# Editing a nanobody against a Rhizoctonia solani Costars domain protein

Our target is a Costars domain-containing protein from Rhizoctonia solani.

Here is the target sequence: MVNTEKEVELLKKEIKRLGEKPPAGQPGIAVVKFGKLVLDERVNNTFEALNNTLRSAKRKGVLTFQGEMLLQGAHNNVDVVLLQDESNEQ

And here is the starting nanobody, numbered sequentially along its chain: QVQLAESGGGLVQPGGSLRLSCSASGGDISRAILGWYRQAPGKQRELVASIIKIRRIVTNYADSVKGRFTISRDNVEKRVYLEMNNLKPEDTAVYYCNAFTVDGDYWGQGTQVTVSS

Co-folded model of the target and the binder:
Amino acid sequence: MVNTEKEVELLKKEIKRLGEKPPAGQPGIAVVKFGKLVLDERVNNTFEALNNTLRSAKRKGVLTFQGEMLLQGAHNNVDVVLLQDESNEQ
Amino acid sequence: QVQLAESGGGLVQPGGSLRLSCSASGGDISRAILGWYRQAPGKQRELVASIIKIRRIVTNYADSVKGRFTISRDNVEKRVYLEMNNLKPEDTAVYYCNAFTVDGDYWGQGTQVTVSS
């Protein structure tokens, strides 16, 4: 069973690594196109179900993207915007 | 810069088959999301099929073409194919090859497919 909170934390790191700072005046910490996440070898090796992790992170307010689900091909150019970088400590 | 060229379009009767080919030059498509899109007159361009291979091959198809169309790729020859079977008048469109890479999002000029009696 994959730990969703651990996967969300890993996803934040990948978005920061692959993404760029948003333009001044735009919200977020980092922005990356969905297609870039799909193309990255480390992302492919880290996440069994990238879409599930993205949807979970969106529900938690950690990141946002337009739509309900991102599909490779159709949504390559959709921005994934990282909104939160700090994690809750347990 | 990746340059894409489509071929294999044409006129075919309903129920017929065509094979589209797309060749790539000027760049590396081995780590690309490759796809076929189509656009009928007065309609928005839509995904037909996409394929990526990083660790394993992953494909996506539009619902309207599932079971009839097959996308494949040949990284050695730098080509992507669309096998189209049981063609219907609704499949009439200009078909575009697409390569989404870390360096850019590249499109071919398109090839016309016409399915008519």
């Amino acid at each position: 069973m994959v730990n969703t909170e651990k996967e969300v934390e890993l996803l934040k790191k990948e978005i920061k690594r692959l993404g760029e700072k948003p333009p001044a005046g735009q919200p977020g910490i980092a922005v990356v196109k969905f297609g870039k996440l799909v193309l990255d070898e480390r992302v492919n090796n880290t996440f069994e179900a990238l879409n599930n992790t993205l949807r979970s992170a969106k529900r938690k307010g950690v990141l946002t993207f337009q739509g309900e689900m991102l599909l490779q091909g159709a949504h390559n150019n959709v921005d994934v915007v990282l909104l939160q970088d700090e994690s809750n400590e347990q | 810069q990746v340059q894409l060229a489509e071929s294999g379009g044409g006129l075919v009767q309903p129920g017929g088959s065509l094979r589209l080919s797309c060749s790539a030059s000027g760049g590396d498509i081995s780590r690309a999301i490759l796809g076929w899109y189509r656009q009928a007159p007065g309609k928005q361009r839509e995904l037909v099929a996409s394929i990526i291979k990083i660790r394993r091959i992953v494909t996506n198809y539009a619902d309207s073409v599932k079971g009839r169309f097959t996308i494949s790729r040949d990284n050695v020859e730098k080509r992507v194919y669309l096998e189209m079977n049981n063609l219907k008048p609704e499949d009439t469109a200009v078909y575009y090859c697409n390569a989404f890479t870390v360096d850019g999002d590249y499109w071919g000029q398109g090839t016309q497919v016409t399915v008519s009696s």

Every structure and outcome you will hear about comes from computation, and none has been measured at the bench.

## K53E/V58S

Incorporating K53E/V58S is predicted to boost affinity. Both positions sit in the nanobody's CDR2. Position 53 has no lasting contact with the target as lysine or glutamate, and position 58 hydrogen-bonds through its backbone to the target's Gln72 as either valine or serine. These contacts don't explain the gain, and we can't assign it to either edit. This candidate becomes the current lead.

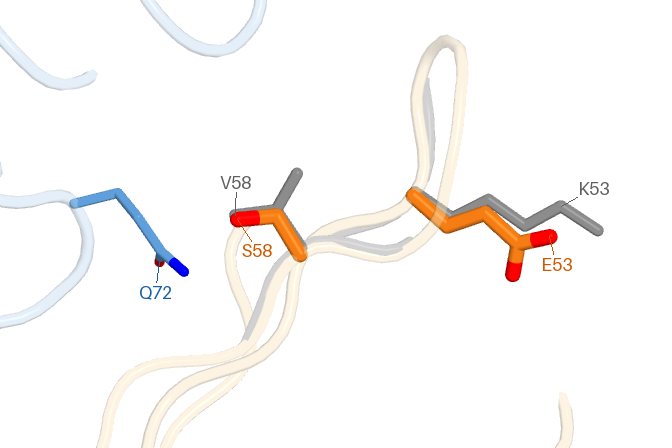
K53E/V58S near the target's Gln72, with old side chains in gray, new ones in orange and target residues in blue. Each close-up shows one of several predicted models, with close polar atoms joined by dashes; the text follows the consensus of the predictions, so the two can differ.

## R55T/D105T

The predicted effect of R55T/D105T on binding is unfavorable. In CDR2, Arg55 forms a salt bridge with the target's Glu48, whereas threonine hydrogen-bonds to the target's Asn44. In CDR3, Asp105 hydrogen-bonds to the target's Asn77, which threonine only grazes. Either the lost charge pair or the lost hydrogen bond could be responsible. We keep the current lead.

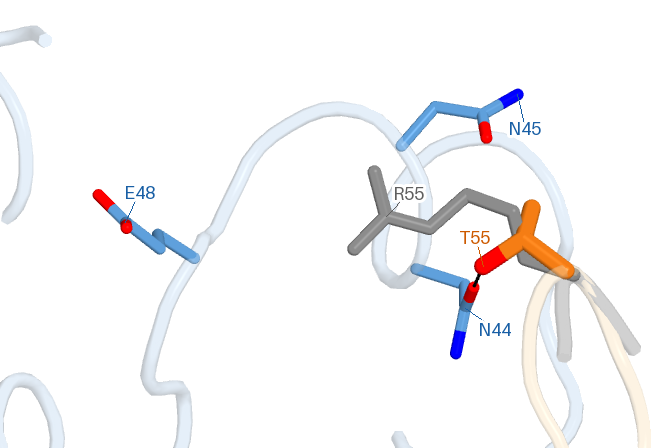
R55T with the target's Asn44, Asn45 and Glu48.

## I54V/S58D

Under I54V/S58D, modelled binding is better. Ile54 in CDR2 rests on the target's helical residues Leu39 and Asn44, and the smaller valine touches Glu41 as well. Asp58 keeps serine's backbone hydrogen bond to the target's Gln72. A closer fit at 54 or the new charge at 58 might help, but this pair alone can't tell us which. Both edits go into the current lead.

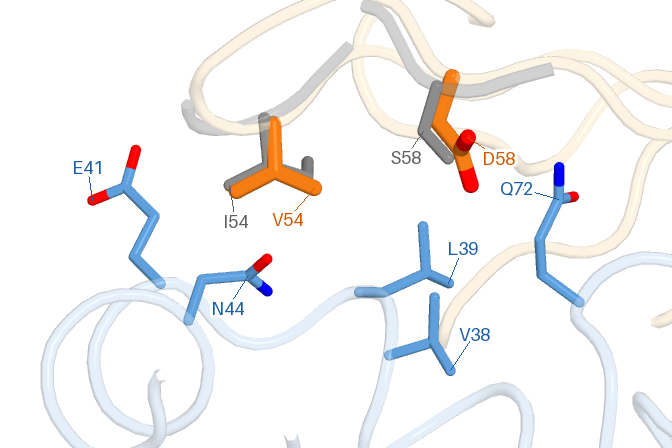
I54V/S58D with the target's Val38, Leu39, Glu41, Asn44 and Gln72.

## R31W/F100I

Next, R31W/F100I. The predicted verdict is a large loss. In the current lead, Arg31 of CDR1 makes a salt bridge with the target's Glu41, while Phe100 of CDR3 lies across the target's Lys33, Gly35, Leu39, Asn76 and Asn77. The candidate has no reliable placement, so we have no new contacts to read. Tryptophan lacks the charge and isoleucine lacks the broad, flat ring, and either could matter.

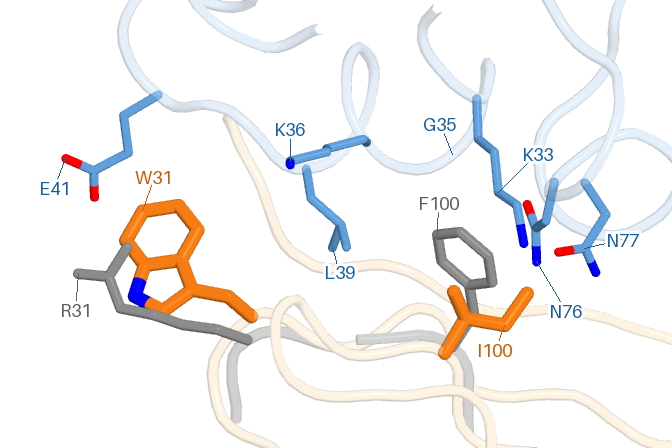
R31W/F100I laid onto the earlier design's pose, with target residues including Gly35, Leu39, Glu41 and Asn76.

## I33S/T59H

Incorporating I33S/T59H is expected to reduce affinity sharply. Ile33 in CDR1 nestles against the target's Gly35, Val38, Leu39 and Asn76. Serine trades that packing for hydrogen bonds to the target's Gln72 and Asn76, while CDR2 position 59 only brushes Gln72 before and after. The nanobody's framework also loses packing, Leu47 against the target's Gly73 and Asn60 against its Gln72. My reading is that polar bonds poorly replace a hydrophobic contact here, though His59 may share the blame.

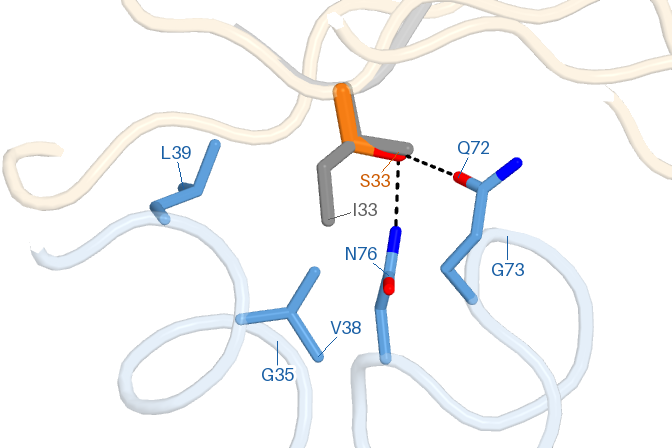
I33S with target residues including Gly35, Val38, Leu39, Gln72 and Asn76.

## R31K/F100S

For R31K/F100S, the computed effect on binding is strongly unfavorable, and no trustworthy pose emerges. Lysine keeps the positive charge that Arg31 offers the target's Glu41, whereas serine removes the whole ring covering the target's Gly35 and Leu39. Chemistry makes position 100 the likelier culprit, but the edits aren't separated.

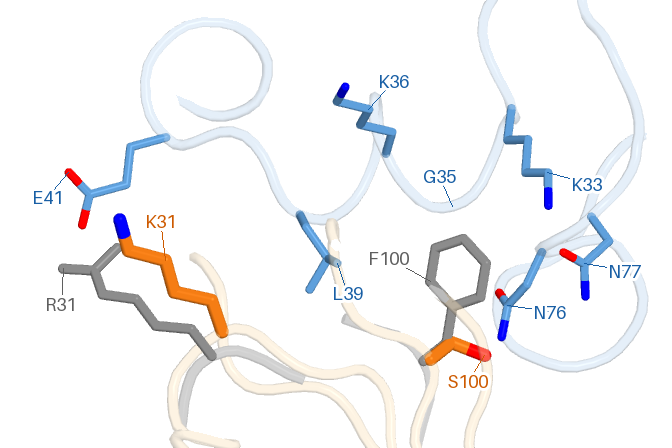
R31K/F100S laid onto the earlier design's pose, with target residues including Gly35, Leu39, Glu41 and Asn76.

## F100Y

Under F100Y, predicted binding is worse. Tyrosine still covers the target's Gly35, Leu39 and Asn76, and it adds a hydrogen bond to the Asn76 backbone, but phenylalanine's contacts with the target's Lys33 and Asn77 disappear. With a single edit we can place the cost at this position. Accommodating the hydroxyl seems to cost more in fit than the new bond returns, so Phe100 stays.

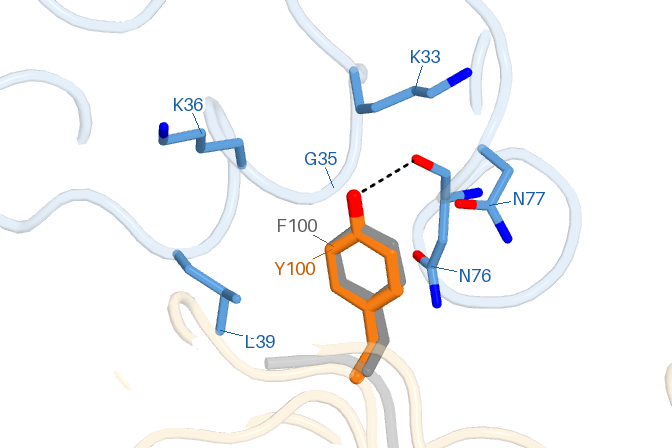
F100Y with target residues including Lys33, Gly35, Leu39, Asn76 and Asn77.

## V54I

Now V54I, where the computed verdict is roughly neutral. Valine touches the target's Leu39, Glu41 and Asn44, and isoleucine retains only Asn44, so this position appears to tolerate either branched side chain. Notice that we have undone half of I54V/S58D at little or no cost, which points to Asp58 as the likelier source of that gain. The current lead keeps Val54.

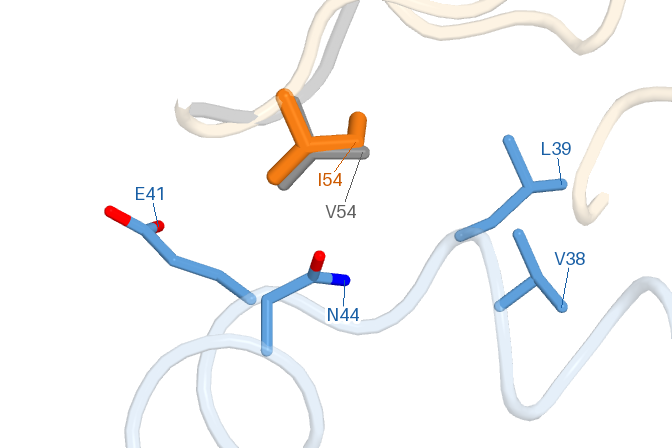
V54I with the target's Val38, Leu39, Glu41 and Asn44.

## S50Y

Incorporating S50Y is predicted to reduce affinity severely. Ser50, at the start of CDR2, hydrogen-bonds to both the backbone and the side chain of Gln72, in a loop of the target. With tyrosine, the complex can't be modelled with confidence. Tyrosine has a hydroxyl too, but carries it on a long, bulky ring, which probably can't fit where serine meets that loop.

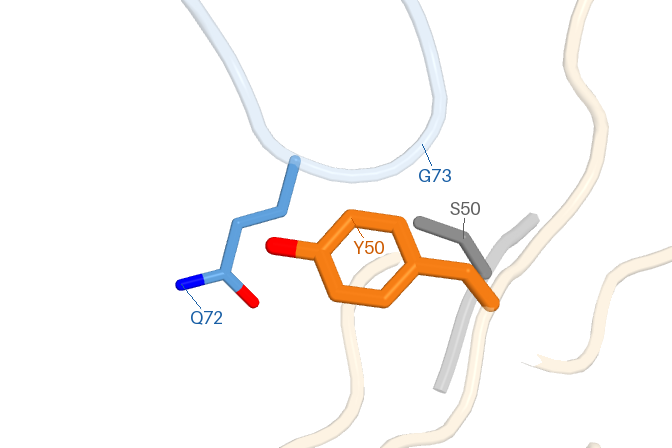
S50Y with the target's Gln72 and Gly73.

## S50A/I51Y

The expected effect of S50A/I51Y on binding is unfavorable. Alanine can't make serine's hydrogen bonds and only skims the target's Gln72 and Gly73. Next door in CDR2, Ile51 has a marginal contact with Gln72, and tyrosine has no consistent contact at all. The nanobody's Asn60 also stops packing against Gln72. The missing serine hydroxyl is a plausible cause, although Tyr51 may contribute.

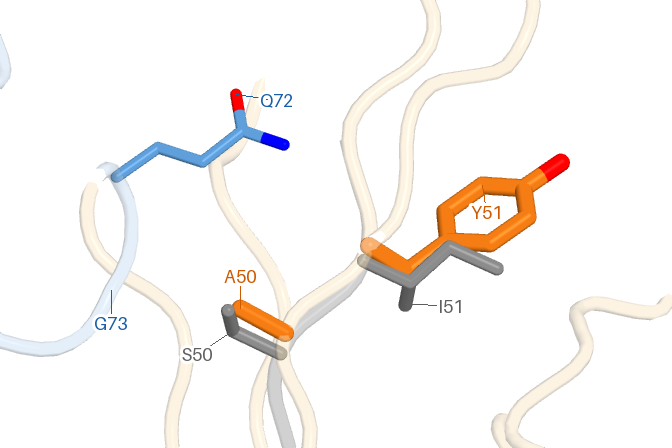
S50A/I51Y with the target's Gln72 and Gly73.

## R55E/T59N

Under R55E/T59N, modelled binding is far worse. In the current lead, Arg55 leans on the target's Asn44, and glutamate gives up that contact. Position 59 stays at the fringe of the target's Gln72. The charge reversal may be unwelcome near the target's acidic Glu48, arginine's earlier partner, but we can't exclude an effect of Asn59.

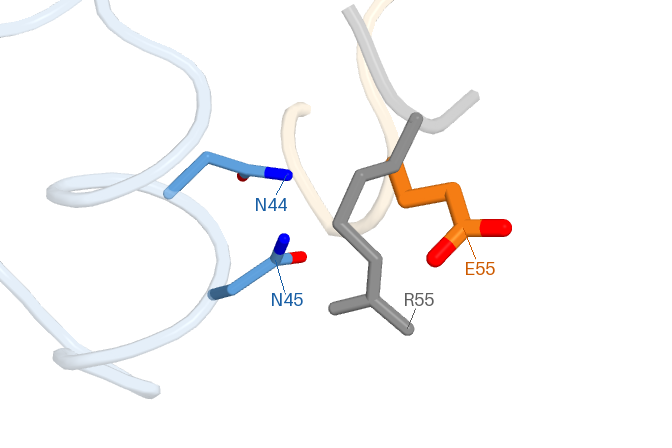
R55E with the target's Asn44 and Asn45.

## I33T/N98D

On to I33T/N98D. The predicted verdict is a heavy loss, with no dependable pose. Threonine is branched like Ile33, but offers a smaller, more polar surface to the target's Gly35, Val38 and Leu39. In CDR3, Asn98 lightly touches the target's Asn76, and aspartate would put a charge there. The result fits a need for hydrophobic packing at 33, without isolating it.

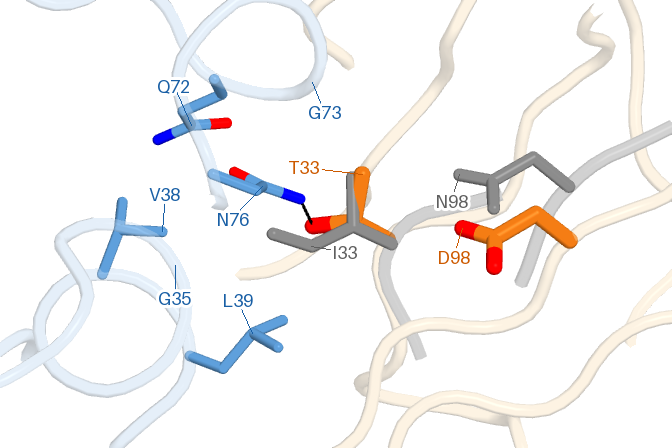
I33T/N98D with target residues including Gly35, Val38, Leu39 and Asn76.

## D58G/F100Y

Incorporating D58G/F100Y is expected to reduce affinity greatly. Tyr100 behaves as before, bonding to the backbone of the target's Asn76 and losing its Lys33 and Asn77. Gly58 keeps the backbone hydrogen bond to the target's Gln72. Because F100Y alone costs less on the same lead, D58G appears to add a penalty. The contacts don't show why, though glycine may loosen CDR2.

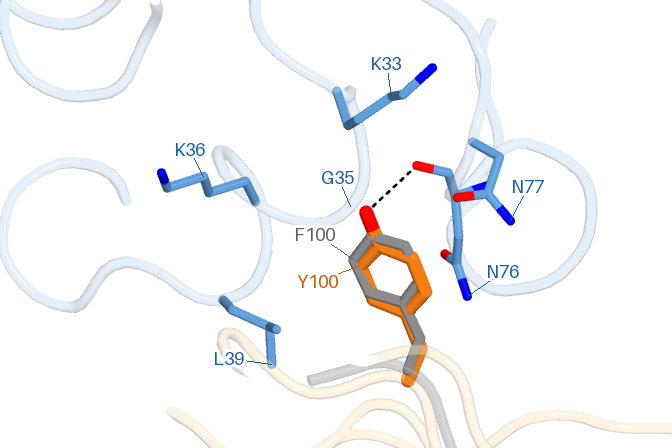
F100Y with target residues including Lys33, Gly35, Leu39 and Asn76.

## I52L/F100I

For I52L/F100I, the predicted effect on binding is strongly unfavorable, and the nanobody's placement is uncertain. Ile52 in CDR2 sits against the target's Val38, Leu39 and Gln72. Leucine keeps its size but moves the branch point, while Ile100 again removes the ring from the target's Gly35 and Leu39. Since F100I also appears in an earlier large loss, we learn little about leucine itself.

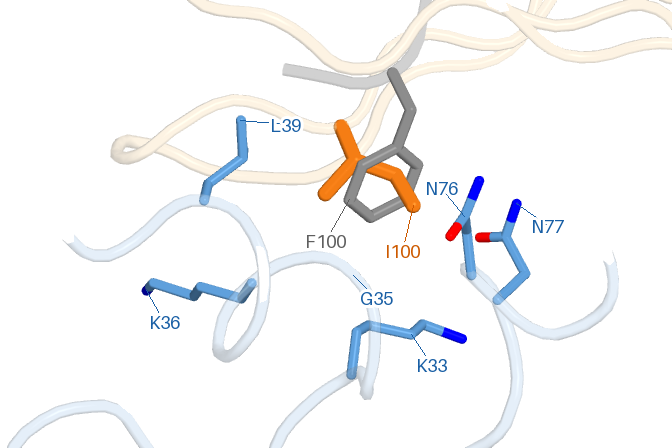
F100I with target residues including Gly35, Leu39, Asn76 and Asn77.

## R55A/F100I

Under R55A/F100I, computed binding is much worse, again without a credible pose. Alanine removes the long side chain that reaches the target's Asn44, and isoleucine replaces the ring spanning the target's helix and its Asn76 loop. F100I has now accompanied different partners with the same result. That strongly suggests the ring matters, although we haven't seen this edit alone.

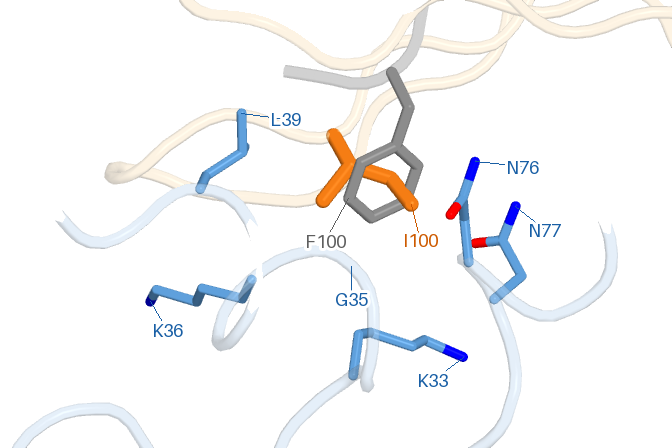
F100I with target residues including Lys33, Gly35, Leu39 and Asn77.

## S50G

Take S50G. The modelled verdict is a large loss. Glycine drops serine's hydrogen bonds to the target's Gln72 and holds no stable contact. The damage spreads, as the nanobody's Asp58 loses its backbone bond to Gln72 and Asn60 loses its packing there. Taking glycine, alanine and tyrosine together, I infer that position 50 needs both a small size and a well-placed hydroxyl.

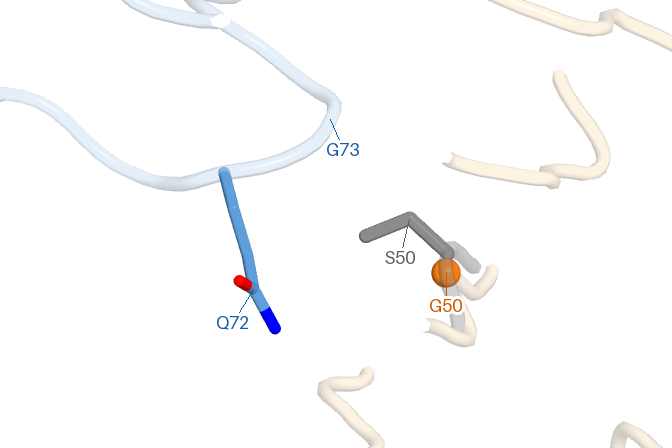
S50G with the target's Gln72 and Gly73.

## I52V

Incorporating I52V is predicted to boost affinity. Valine keeps isoleucine's packing against the target's Val38 and Gln72 and lets go of its Leu39. Meanwhile, the nanobody's Asp58 gains a hydrogen bond to Gln72 beyond its backbone one. Trimming a methyl group may let CDR2 settle more closely around that glutamine. This candidate becomes the current lead.

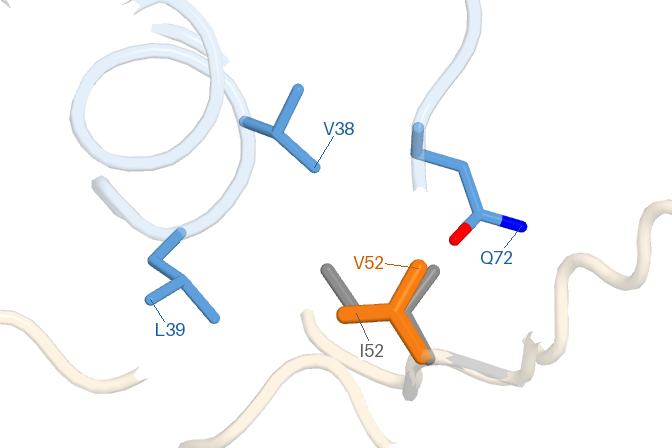
I52V with the target's Val38, Leu39 and Gln72.

## V54I/D58T

The computed effect of V54I/D58T on binding is unfavorable. Ile54 touches the target's Leu39 and Asn44 but misses Glu41. Thr58 keeps the backbone bond to the target's Gln72 but loses aspartate's additional one, and the nanobody's Ile33 no longer packs against Gln72. V54I alone is about neutral on the previous lead, so D58T is the likelier cause. We keep Val54 and Asp58.

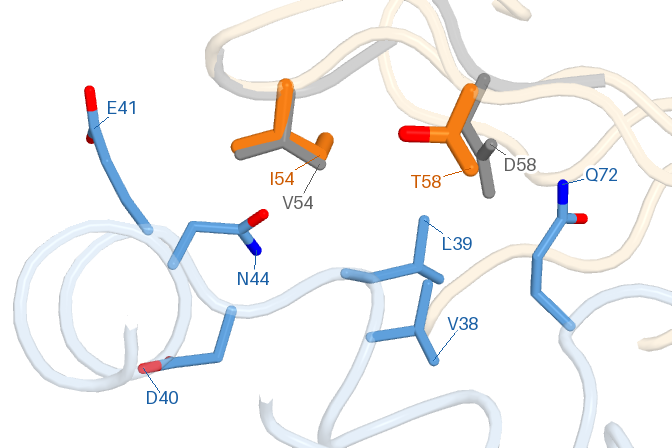
V54I/D58T with target residues including Leu39, Glu41, Asn44 and Gln72.

## I33F/D58K

Under I33F/D58K, predicted binding is far worse, and the nanobody sits differently on the target. Phe33 leaves the patch around the target's Gly35, Val38 and Leu39 and lands on its Arg42 and Asn45. Lys58 loses aspartate's hydrogen bonds to the target's Gln72 and finds no regular partner. The ring may be too large for the original site, the charge reversal may disrupt the grip on Gln72, or both.

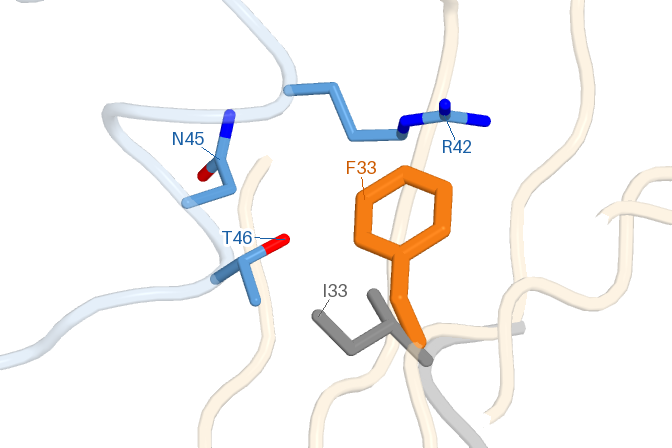
I33F with the old binder laid onto the new pose, beside the target's Arg42, Asn45 and Thr46.

## What this target wants from a binder

The best design overall is the I52V candidate, which differs from the start by I52V/K53E/I54V/V58D. Its modelled interface is confident, and it is predicted to bind far better than the starting nanobody.

Here is its sequence: QVQLAESGGGLVQPGGSLRLSCSASGGDISRAILGWYRQAPGKQRELVASIVEVRRIDTNYADSVKGRFTISRDNVEKRVYLEMNNLKPEDTAVYYCNAFTVDGDYWGQGTQVTVSS

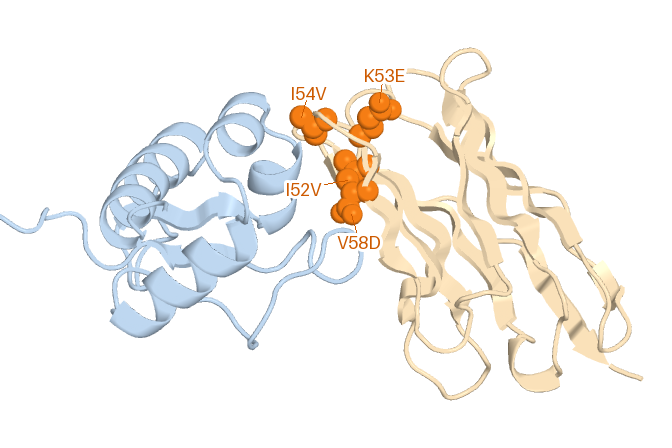
The final complex, with the target in pale blue, the binder in pale orange and side chains that differ from the start as orange spheres.

First, the predictions favor well-fitted hydrophobic side chains over the target's Gly35, Val38 and Leu39. On the binder, that means isoleucine at 33 and phenylalanine at 100, with Val102 alongside. Valine is preferred to isoleucine at 52, while either seems to serve at 54.

Second, they favor a polar grip on the target's Gln72. The binder's Ser50 supplies a small hydroxyl side chain, Asp58 bonds through backbone and side chain, and Asn60 supports them. The framework's Tyr37 and Leu47 hold the adjoining Gly73 and Ala74 of the target.

At the edges, the predictions favor keeping the binder's Arg55, by the target's Asn44 and Asn45, and Asp105, by its Asn77, though both are tested only in paired edits. The same caution applies to Arg31, whose salt bridge is not among the final contacts.

What they disfavor is added bulk or a missing hydroxyl at 50, and even an extra hydroxyl on the ring at 100. Paired edits also warn against removing that ring, making 33 polar or bulky, and replacing Asp58 with glycine, threonine or lysine. On this target, the predictions favor preserving the hydrophobic fit and the grip on Gln72 over trading either for a new hydrogen bond.